The starting design is a 70-residue, three-helix minibinder that sits against a patch of loops and short helical stretches on bacterial AP-4-A phosphorylase.

Target: MSSHPHQDGKGQKVMKSIYAPWRMAYIKSGKAAGCVFCRESLRDESYVLLDGKTAFVMMNAYPYTNGHLMIIPFRHLSRLEDLDQEERLEIFSLLDFSVRVLKEALNPDGFNIGINLGRAAGAGIDDHLHIHVVPRWNGDTNFMSVVGDIRVIPDDILKSCEELKGYFSKYRQEE

Starting design: MTKEERKAEQAEHNKELLPLALKIKAAKEAGADPATIEEAASLLYNAQLQSNTNDKRYEENVEELKKLLQ

The predicted pose of the binder on its target:
Amino acid sequence: MSSHPHQDGKGQKVMKSIYAPWRMAYIKSGKAAGCVFCRESLRDESYVLLDGKTAFVMMNAYPYTNGHLMIIPFRHLSRLEDLDQEERLEIFSLLDFSVRVLKEALNPDGFNIGINLGRAAGAGIDDHLHIHVVPRWNGDTNFMSVVGDIRVIPDDILKSCEELKGYFSKYRQEE
Amino acid sequence: MTKEERKAEQAEHNKELLPLALKIKAAKEAGADPATIEEAASLLYNAQLQSNTNDKRYEENVEELKKLLQ
């Protein structure tokens, strides 16, 4: 018998890996009394790649892969049905724009795009909607699932942010 | 570098990284110093990201990780 009769492969693996216990431990230990995704209360704006009209793009501080970013509405809401039409249109436009930026900047082989709705789906923060965009390379592997719940320190995340900001600025001018 | 060459190099990196990940897990379960485990995990984490983009720092992080574990 196949070892995984219910799995569809790549998509399921990425969704489980986006639930990252090491990020949950970091969030809890950081004493996030307020919402970490509300734009006006961000502790570190260095991770913001682009501010839109109703949503913004922010680098994930603990990326699953290089260039892992999030698209986040300015409004503090948790349900997809609460997004208004302007937000829905802009979020999808920012998604398309982000994919184009990441293709040019990082040349990935593909993307996983998704939302963790609720803690059971692996959301570390379940009261402010955020859409993940995760670049993928054929053969990429996340060995952190093997080592488990361990806090890590990413290299040069802020340098990566500055480089991506450059691409986002360039493409904004073209619109 | 061609996409085929990058994929082959990444496959070799995965063969190199898996035993190191298993060593970290075993050391953590054996009660090794938590600060050492966090440093090792950080080196592994950054090396796997660097492997995706053929970053030259991959080798340095892996060599440092090997020294830390042995």

Helix 1 runs from the target's acidic D109 to its hydrophobic F143, V146 and V147. Helix 2 follows target residues I150 to D155 and reaches P63, N66 and W137, while helix 3 adds a salt bridge to target D156. All structures and binding outcomes here are computed, and none is measured. The baseline is the best design so far, initially the starting one.

Variant 1 is N14R. In helix 1, N14 hydrogen-bonds to target T141 and the G139 backbone and rests against F143. Applied to the baseline, N14R is predicted to be about binding-neutral. Arginine keeps the G139 bond and F143 contact but trades the T141 bond for packing against G139, plausibly an even exchange. The baseline stays.

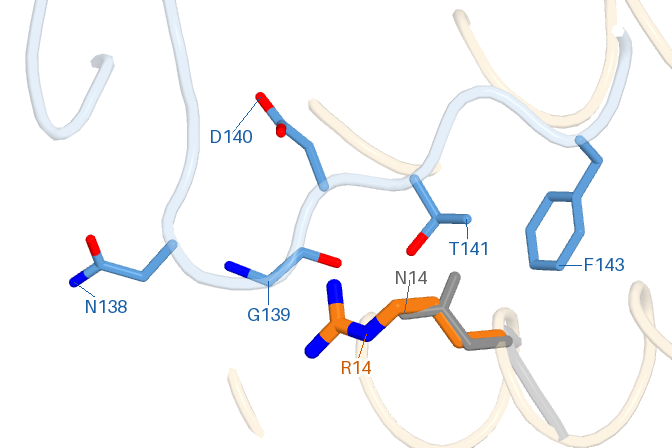
N14R near target G139, T141 and F143, with the old side chain gray, the new one orange and target residues blue. Only one of the repeated predictions is pictured each time, with dashes for its possible hydrogen bonds; the description keeps to bonds found in a majority of the models.

Variant 2 is K25L/T53L. K25 in helix 1 touches target V146, and T53 in helix 2 lies against target N66 and W137. Introduced into the baseline, the pair produces a large predicted loss in binding and is dropped. L25 still meets V146, but L53 leaves W137 and only grazes target N66, S160 and E163. A poor fit at 53 is plausible, though neither mutation is tested alone.

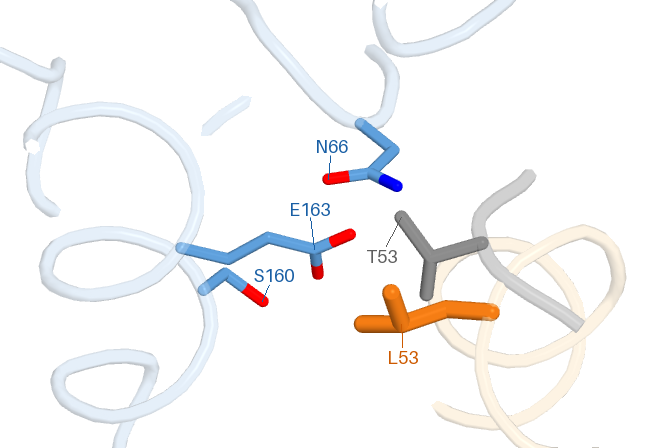
T53L beside target N66, S160 and E163.

Variant 3 is L17M/S42M/Q48R. L17 in helix 1 contacts target F143. In helix 2, S42 hydrogen-bonds to the target's I153 backbone, and Q48 to its N142 and F143 backbone. Following these mutations, the binder is expected to bind far more weakly, and the baseline stands. No reliable placement emerges, so disruption of Q48's bonds by the longer, charged arginine is only a guess.

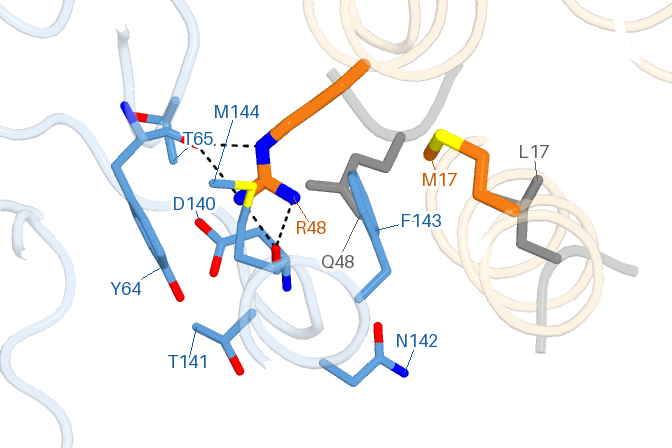
Q48R and L17M around target N142, F143 and M144.

Variant 4 is S42I, replacing the serine that bonds to the target's I153 backbone. Relative to the baseline, it makes the modelled interaction stronger. I42 gives up that bond and lies against target V152 and D155, while binder E38 and A41 also gain contact with V152. Covering this valine probably repays the lost bond. S42I is carried forward.

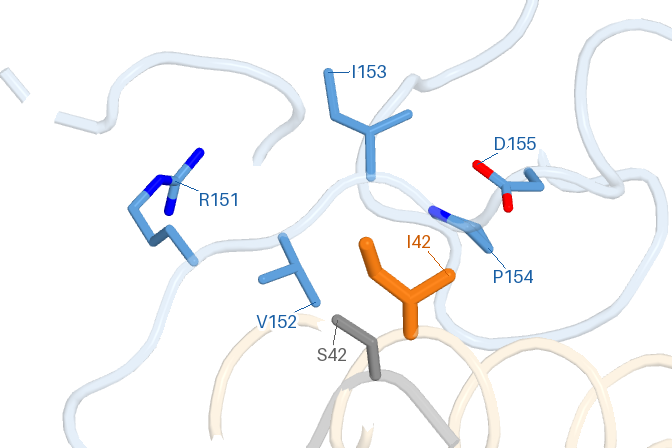
S42I alongside target V152, I153 and D155.

Variant 5 is R6F. Early in helix 1, R6 only brushes target W137 in the current model, though it pairs with target D109 in the starting one. Applied to the baseline, R6F is predicted to disfavor binding and is set aside. F6 settles against W137, but binder K3 loses its salt bridge to D109. Aromatic packing seems a poor substitute for positive charge here.

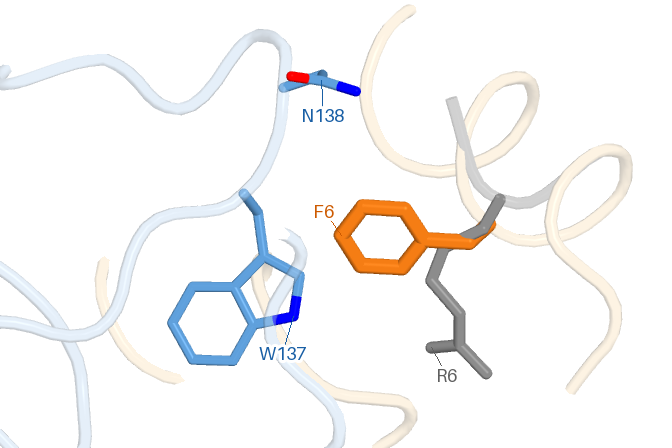
R6F next to target W137 and N138.

Variant 6 is A41N/N46W, both in helix 2. A41 touches target I150 and V152, and N46 hydrogen-bonds to the backbone of target D155 and D156. Introduced together, the mutations produce a large computed loss in binding and are not kept. The binder's position becomes uncertain. A polar group among hydrophobic residues, or a bulky ring against the backbone, could be responsible.

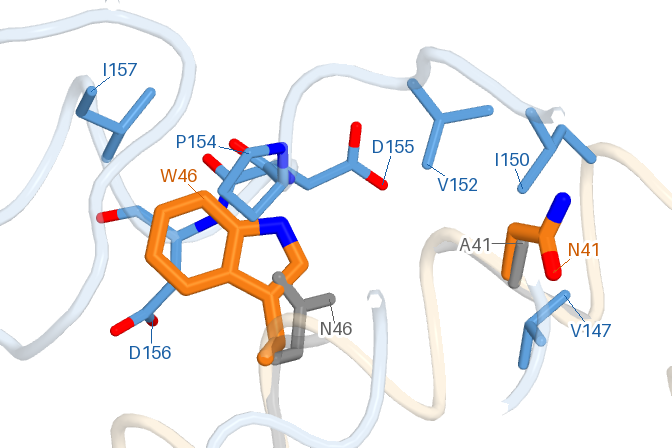
A41N and N46W, overlaid on the baseline pose, near target I150, V152, D155 and D156.

Variant 7 is Q48F. Q48 hydrogen-bonds to target N142 and the backbone of F143 and M144. Following Q48F, the binder is predicted to bind more weakly, so glutamine stays. The ring contacts target T65, D140, F143 and M144, and the binder shifts. Phenylalanine cannot replace the amide's hydrogen bonds, which likely help position helix 2.

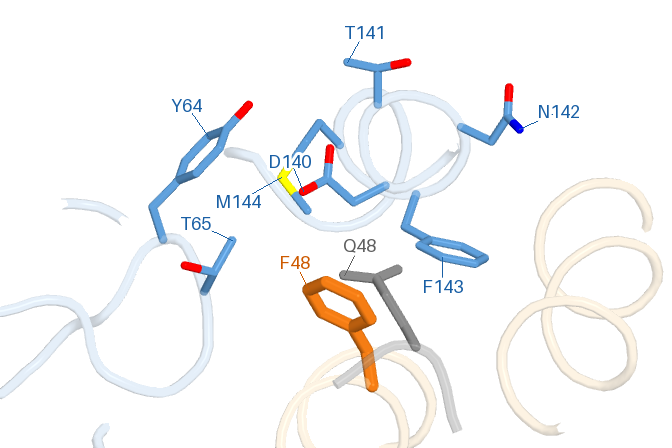
Q48F among target T65, D140, N142, F143 and M144.

Variant 8 is K7D/N14R/E63S. K7 in helix 1 touches target N138, N14 bonds to target G139 and T141, and E63 in helix 3 has no lasting target contact. Relative to the baseline, the set makes the predicted interaction stronger, and all three are carried forward. R14 keeps the G139 bond and lies along G139 and F143, S63 remains unengaged, and D7 sits near the like-charged target D109. These contacts do not explain the gain, especially as N14R alone is about neutral in the starting design.

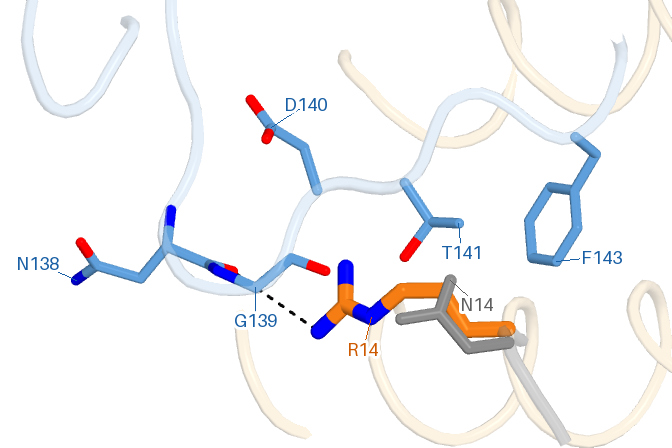
N14R against target residues N138 to T141 and F143.

Variant 9 is I24Y/A41W. I24 in helix 1 meets target V147, and A41 meets target V152. Applied to the baseline, the pair strongly disfavors computed binding and is dropped. The complex is too uncertain to read contacts from. Both side chains grow, so crowding is a reasonable suspicion.

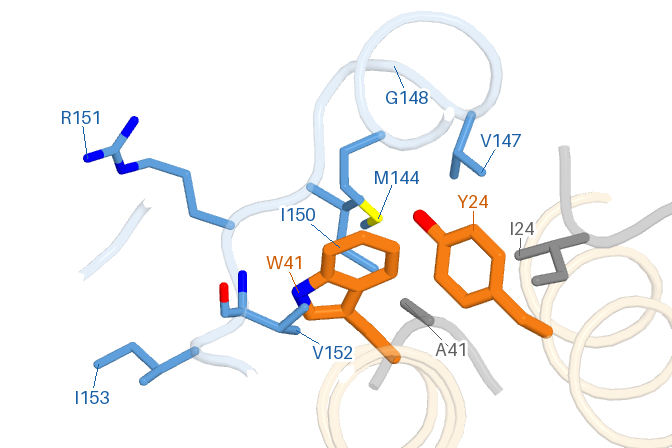
A41W and I24Y, overlaid on the baseline pose, near target V147, I150 and V152.

Variant 10 is R6L. R6 now forms a salt bridge with target D109 and bonds to the N107 backbone. Introduced into the baseline, R6L produces a large loss in predicted binding, so arginine stays. No dependable arrangement is found. Leucine can make neither interaction, and together with R6F this suggests that a hydrophobic side chain does not suit the site.

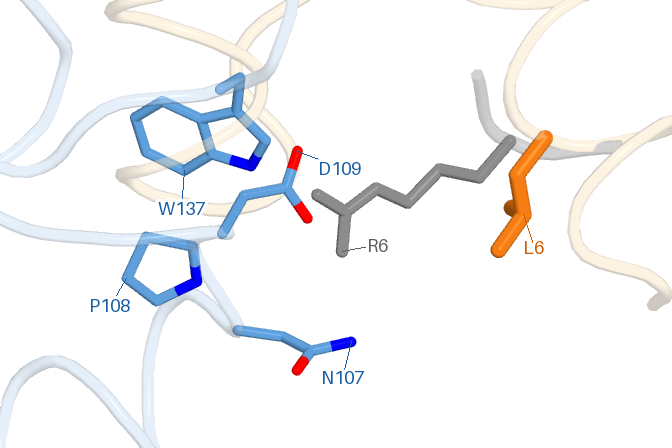
R6L, overlaid on the baseline pose, near target N107, D109 and W137.

Variant 11 is K3R/A41T/N46D. K3 pairs with target D109, A41 touches target V152, and N46 bonds to the target backbone at D155 and D156. Following these mutations, the binder is expected to bind more weakly, and none is kept. R3 preserves the salt bridge, and T41 contacts target I150 and V152. D46 retains the backbone bonds but puts negative charge beside both aspartates, making repulsion a likely, though unisolated, cause.

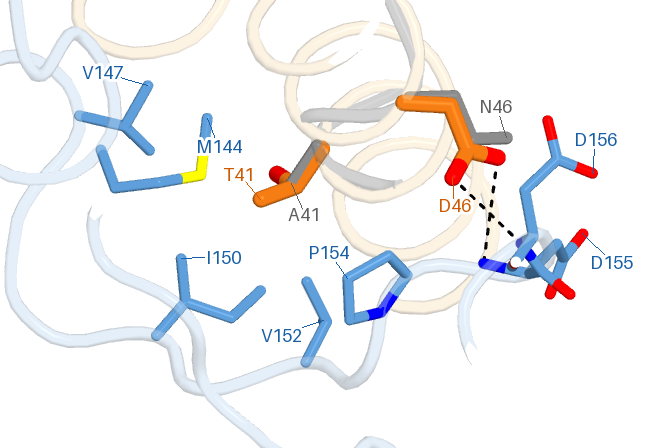
N46D and A41T near target I150, V152, D155 and D156.

Variant 12 is I24L/I42S/N46Y. I24 touches target V147, I42 covers target V152 and D155, and N46 holds the same backbone bonds. Relative to the baseline, the set makes the modelled interaction much weaker and is discarded. L24 keeps V147, S42 returns to the target's I153 backbone, and Y46 spreads over target V152, P154, D156 and I157. Undoing S42I probably contributes, though the other mutations may add to the loss.

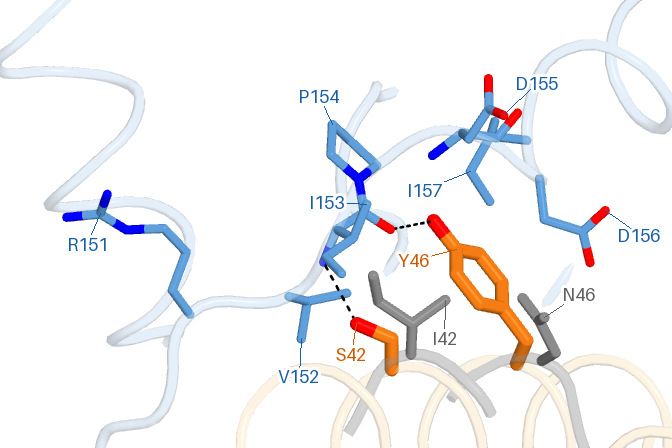
N46Y and I42S along target residues R151 to I157.

Variant 13 is N46T/N61Y. N46 bonds to the backbone of target D155 and D156, while N61 in helix 3 makes no consistent target contact. Applied to the baseline, the pair is predicted to favor binding. T46 keeps the D155 backbone bond, Y61 hydrogen-bonds to D155, and both nestle against the two aspartates. Fuller coverage of this loop without added negative charge may explain the gain, though credit cannot be divided. Both are carried forward.

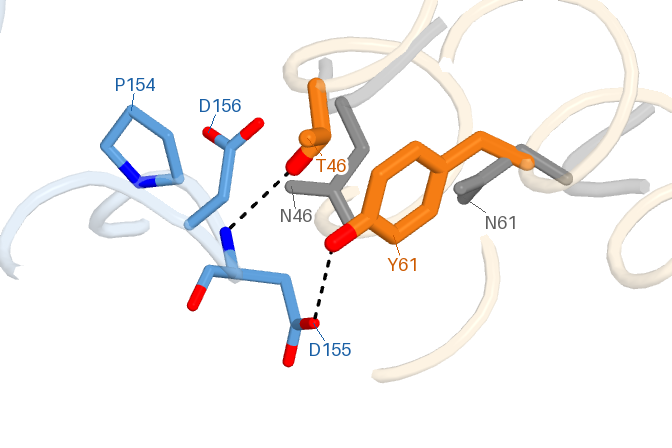
N46T and N61Y beside target P154, D155 and D156.

Variant 14 is K3Q/L44N/Y61H. K3 pairs with target D109, L44 in helix 2 rests on target F143 and M144, and Y61 engages target D155 and D156. Introduced into the baseline, the set produces a large predicted loss in binding and is dropped. The binder cannot be placed with confidence. Lost charge, lost hydrophobic contact and a shorter ring could each matter.

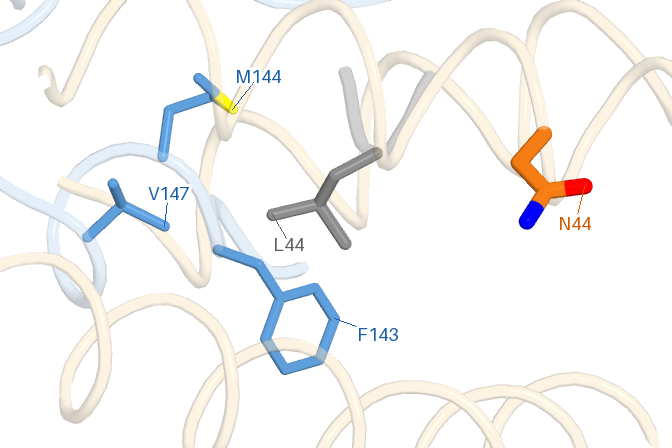
L44N, overlaid on the baseline pose, near target F143, M144 and V147.

Variant 15 is K3T/R14K. K3 forms its salt bridge to target D109, and R14 lies along target G139 and F143. Following the pair, the binder is computed to bind more weakly, leaving the baseline unchanged. K14 keeps the G139 backbone bond and F143 contact, whereas T3 no longer holds the target. The missing salt bridge is the likelier cause, but K14 may share in it.

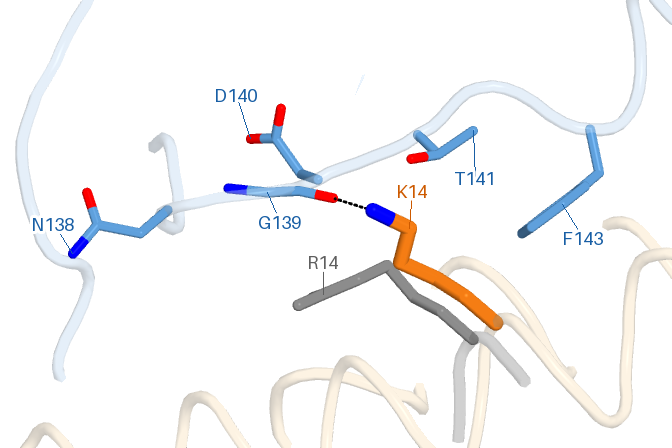
R14K near target G139, T141 and F143.

Variant 16 is R14D/Y45T. R14 bonds to the target's G139 backbone. Y45 in helix 2 bonds to the target's P63 backbone and contacts its M144 and V152 to P154. Relative to the baseline, the pair makes the predicted interaction weaker and is not kept. D14 retains only target F143, and T45 loses P63 and I153. Both replacements seem too short to reach their backbone partners.

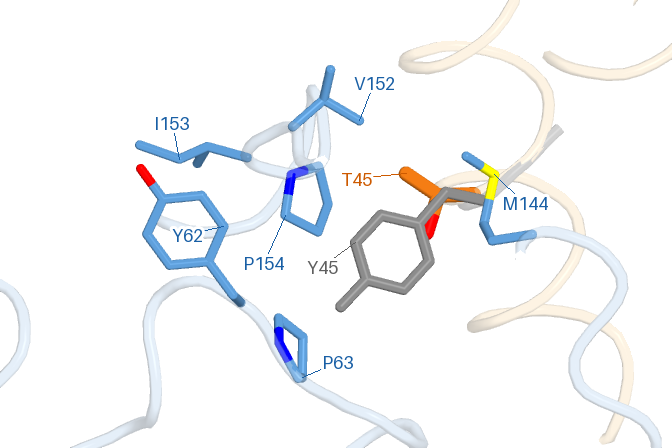
Y45T among target P63, M144, V152 and P154.

Variant 17 is R6K/K28E. R6 pairs with target D109, and K28, late in helix 1, bonds to the backbone of target V147 and G148. Applied to the baseline, the pair is predicted to disfavor binding strongly and is dropped. No trustworthy contacts emerge. Glutamate cannot donate lysine's hydrogen bonds and may be repelled by target D149, but the shorter side chain at 6 could also contribute.

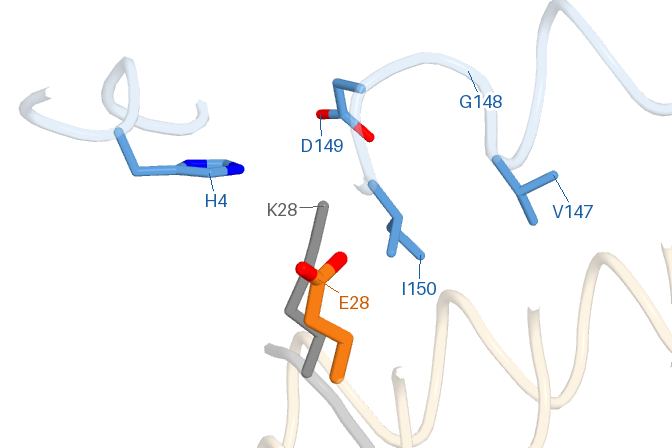
K28E beside target V147, G148 and D149.

The best design overall is variant 13, which carries K7D/N14R/S42I/N46T/N61Y/E63S and is predicted to bind far better than the start.

Final design: MTKEERDAEQAEHRKELLPLALKIKAAKEAGADPATIEEAAILLYTAQLQSNTNDKRYEEYVSELKKLLQ

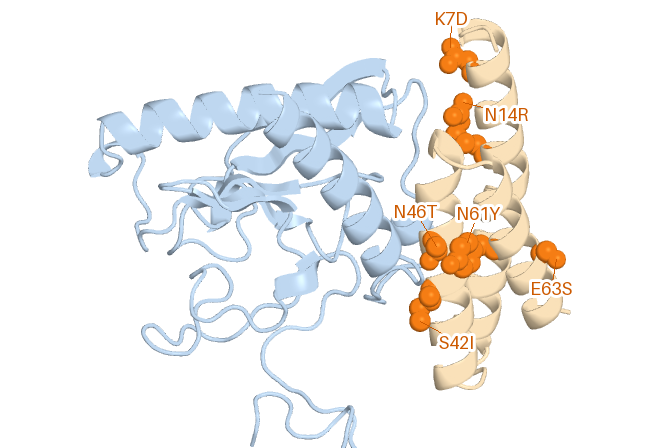
The final complex, with the target pale blue, the binder pale orange and side chains that differ from the start as orange spheres.

The predictions favor a hydrophobic center over target F143, M144, V146, V147 and V152, supplied by binder L17, L18, A21, L22, I24, A41, I42, L44 and Y45. Isoleucine at 42 is the only gain traced to a single mutation. Around this center they favor hydrogen bonds to the target backbone, most clearly from Q48 and probably from R14, K28 and Y45. Toward target D109 they favor positive charge, with arginine at 6 and likely a basic residue at 3. Beside target D155 and D156, the uncharged, hydroxyl-bearing T46 and Y61 do well as a pair.

The clearest things to avoid are hydrophobic replacements for binder R6 and Q48. Combined mutations also warn, less certainly, against enlarging A41, placing bulk or negative charge at 46, making 14 or 28 acidic, making L44 polar, shortening Y45 and putting leucine at 53.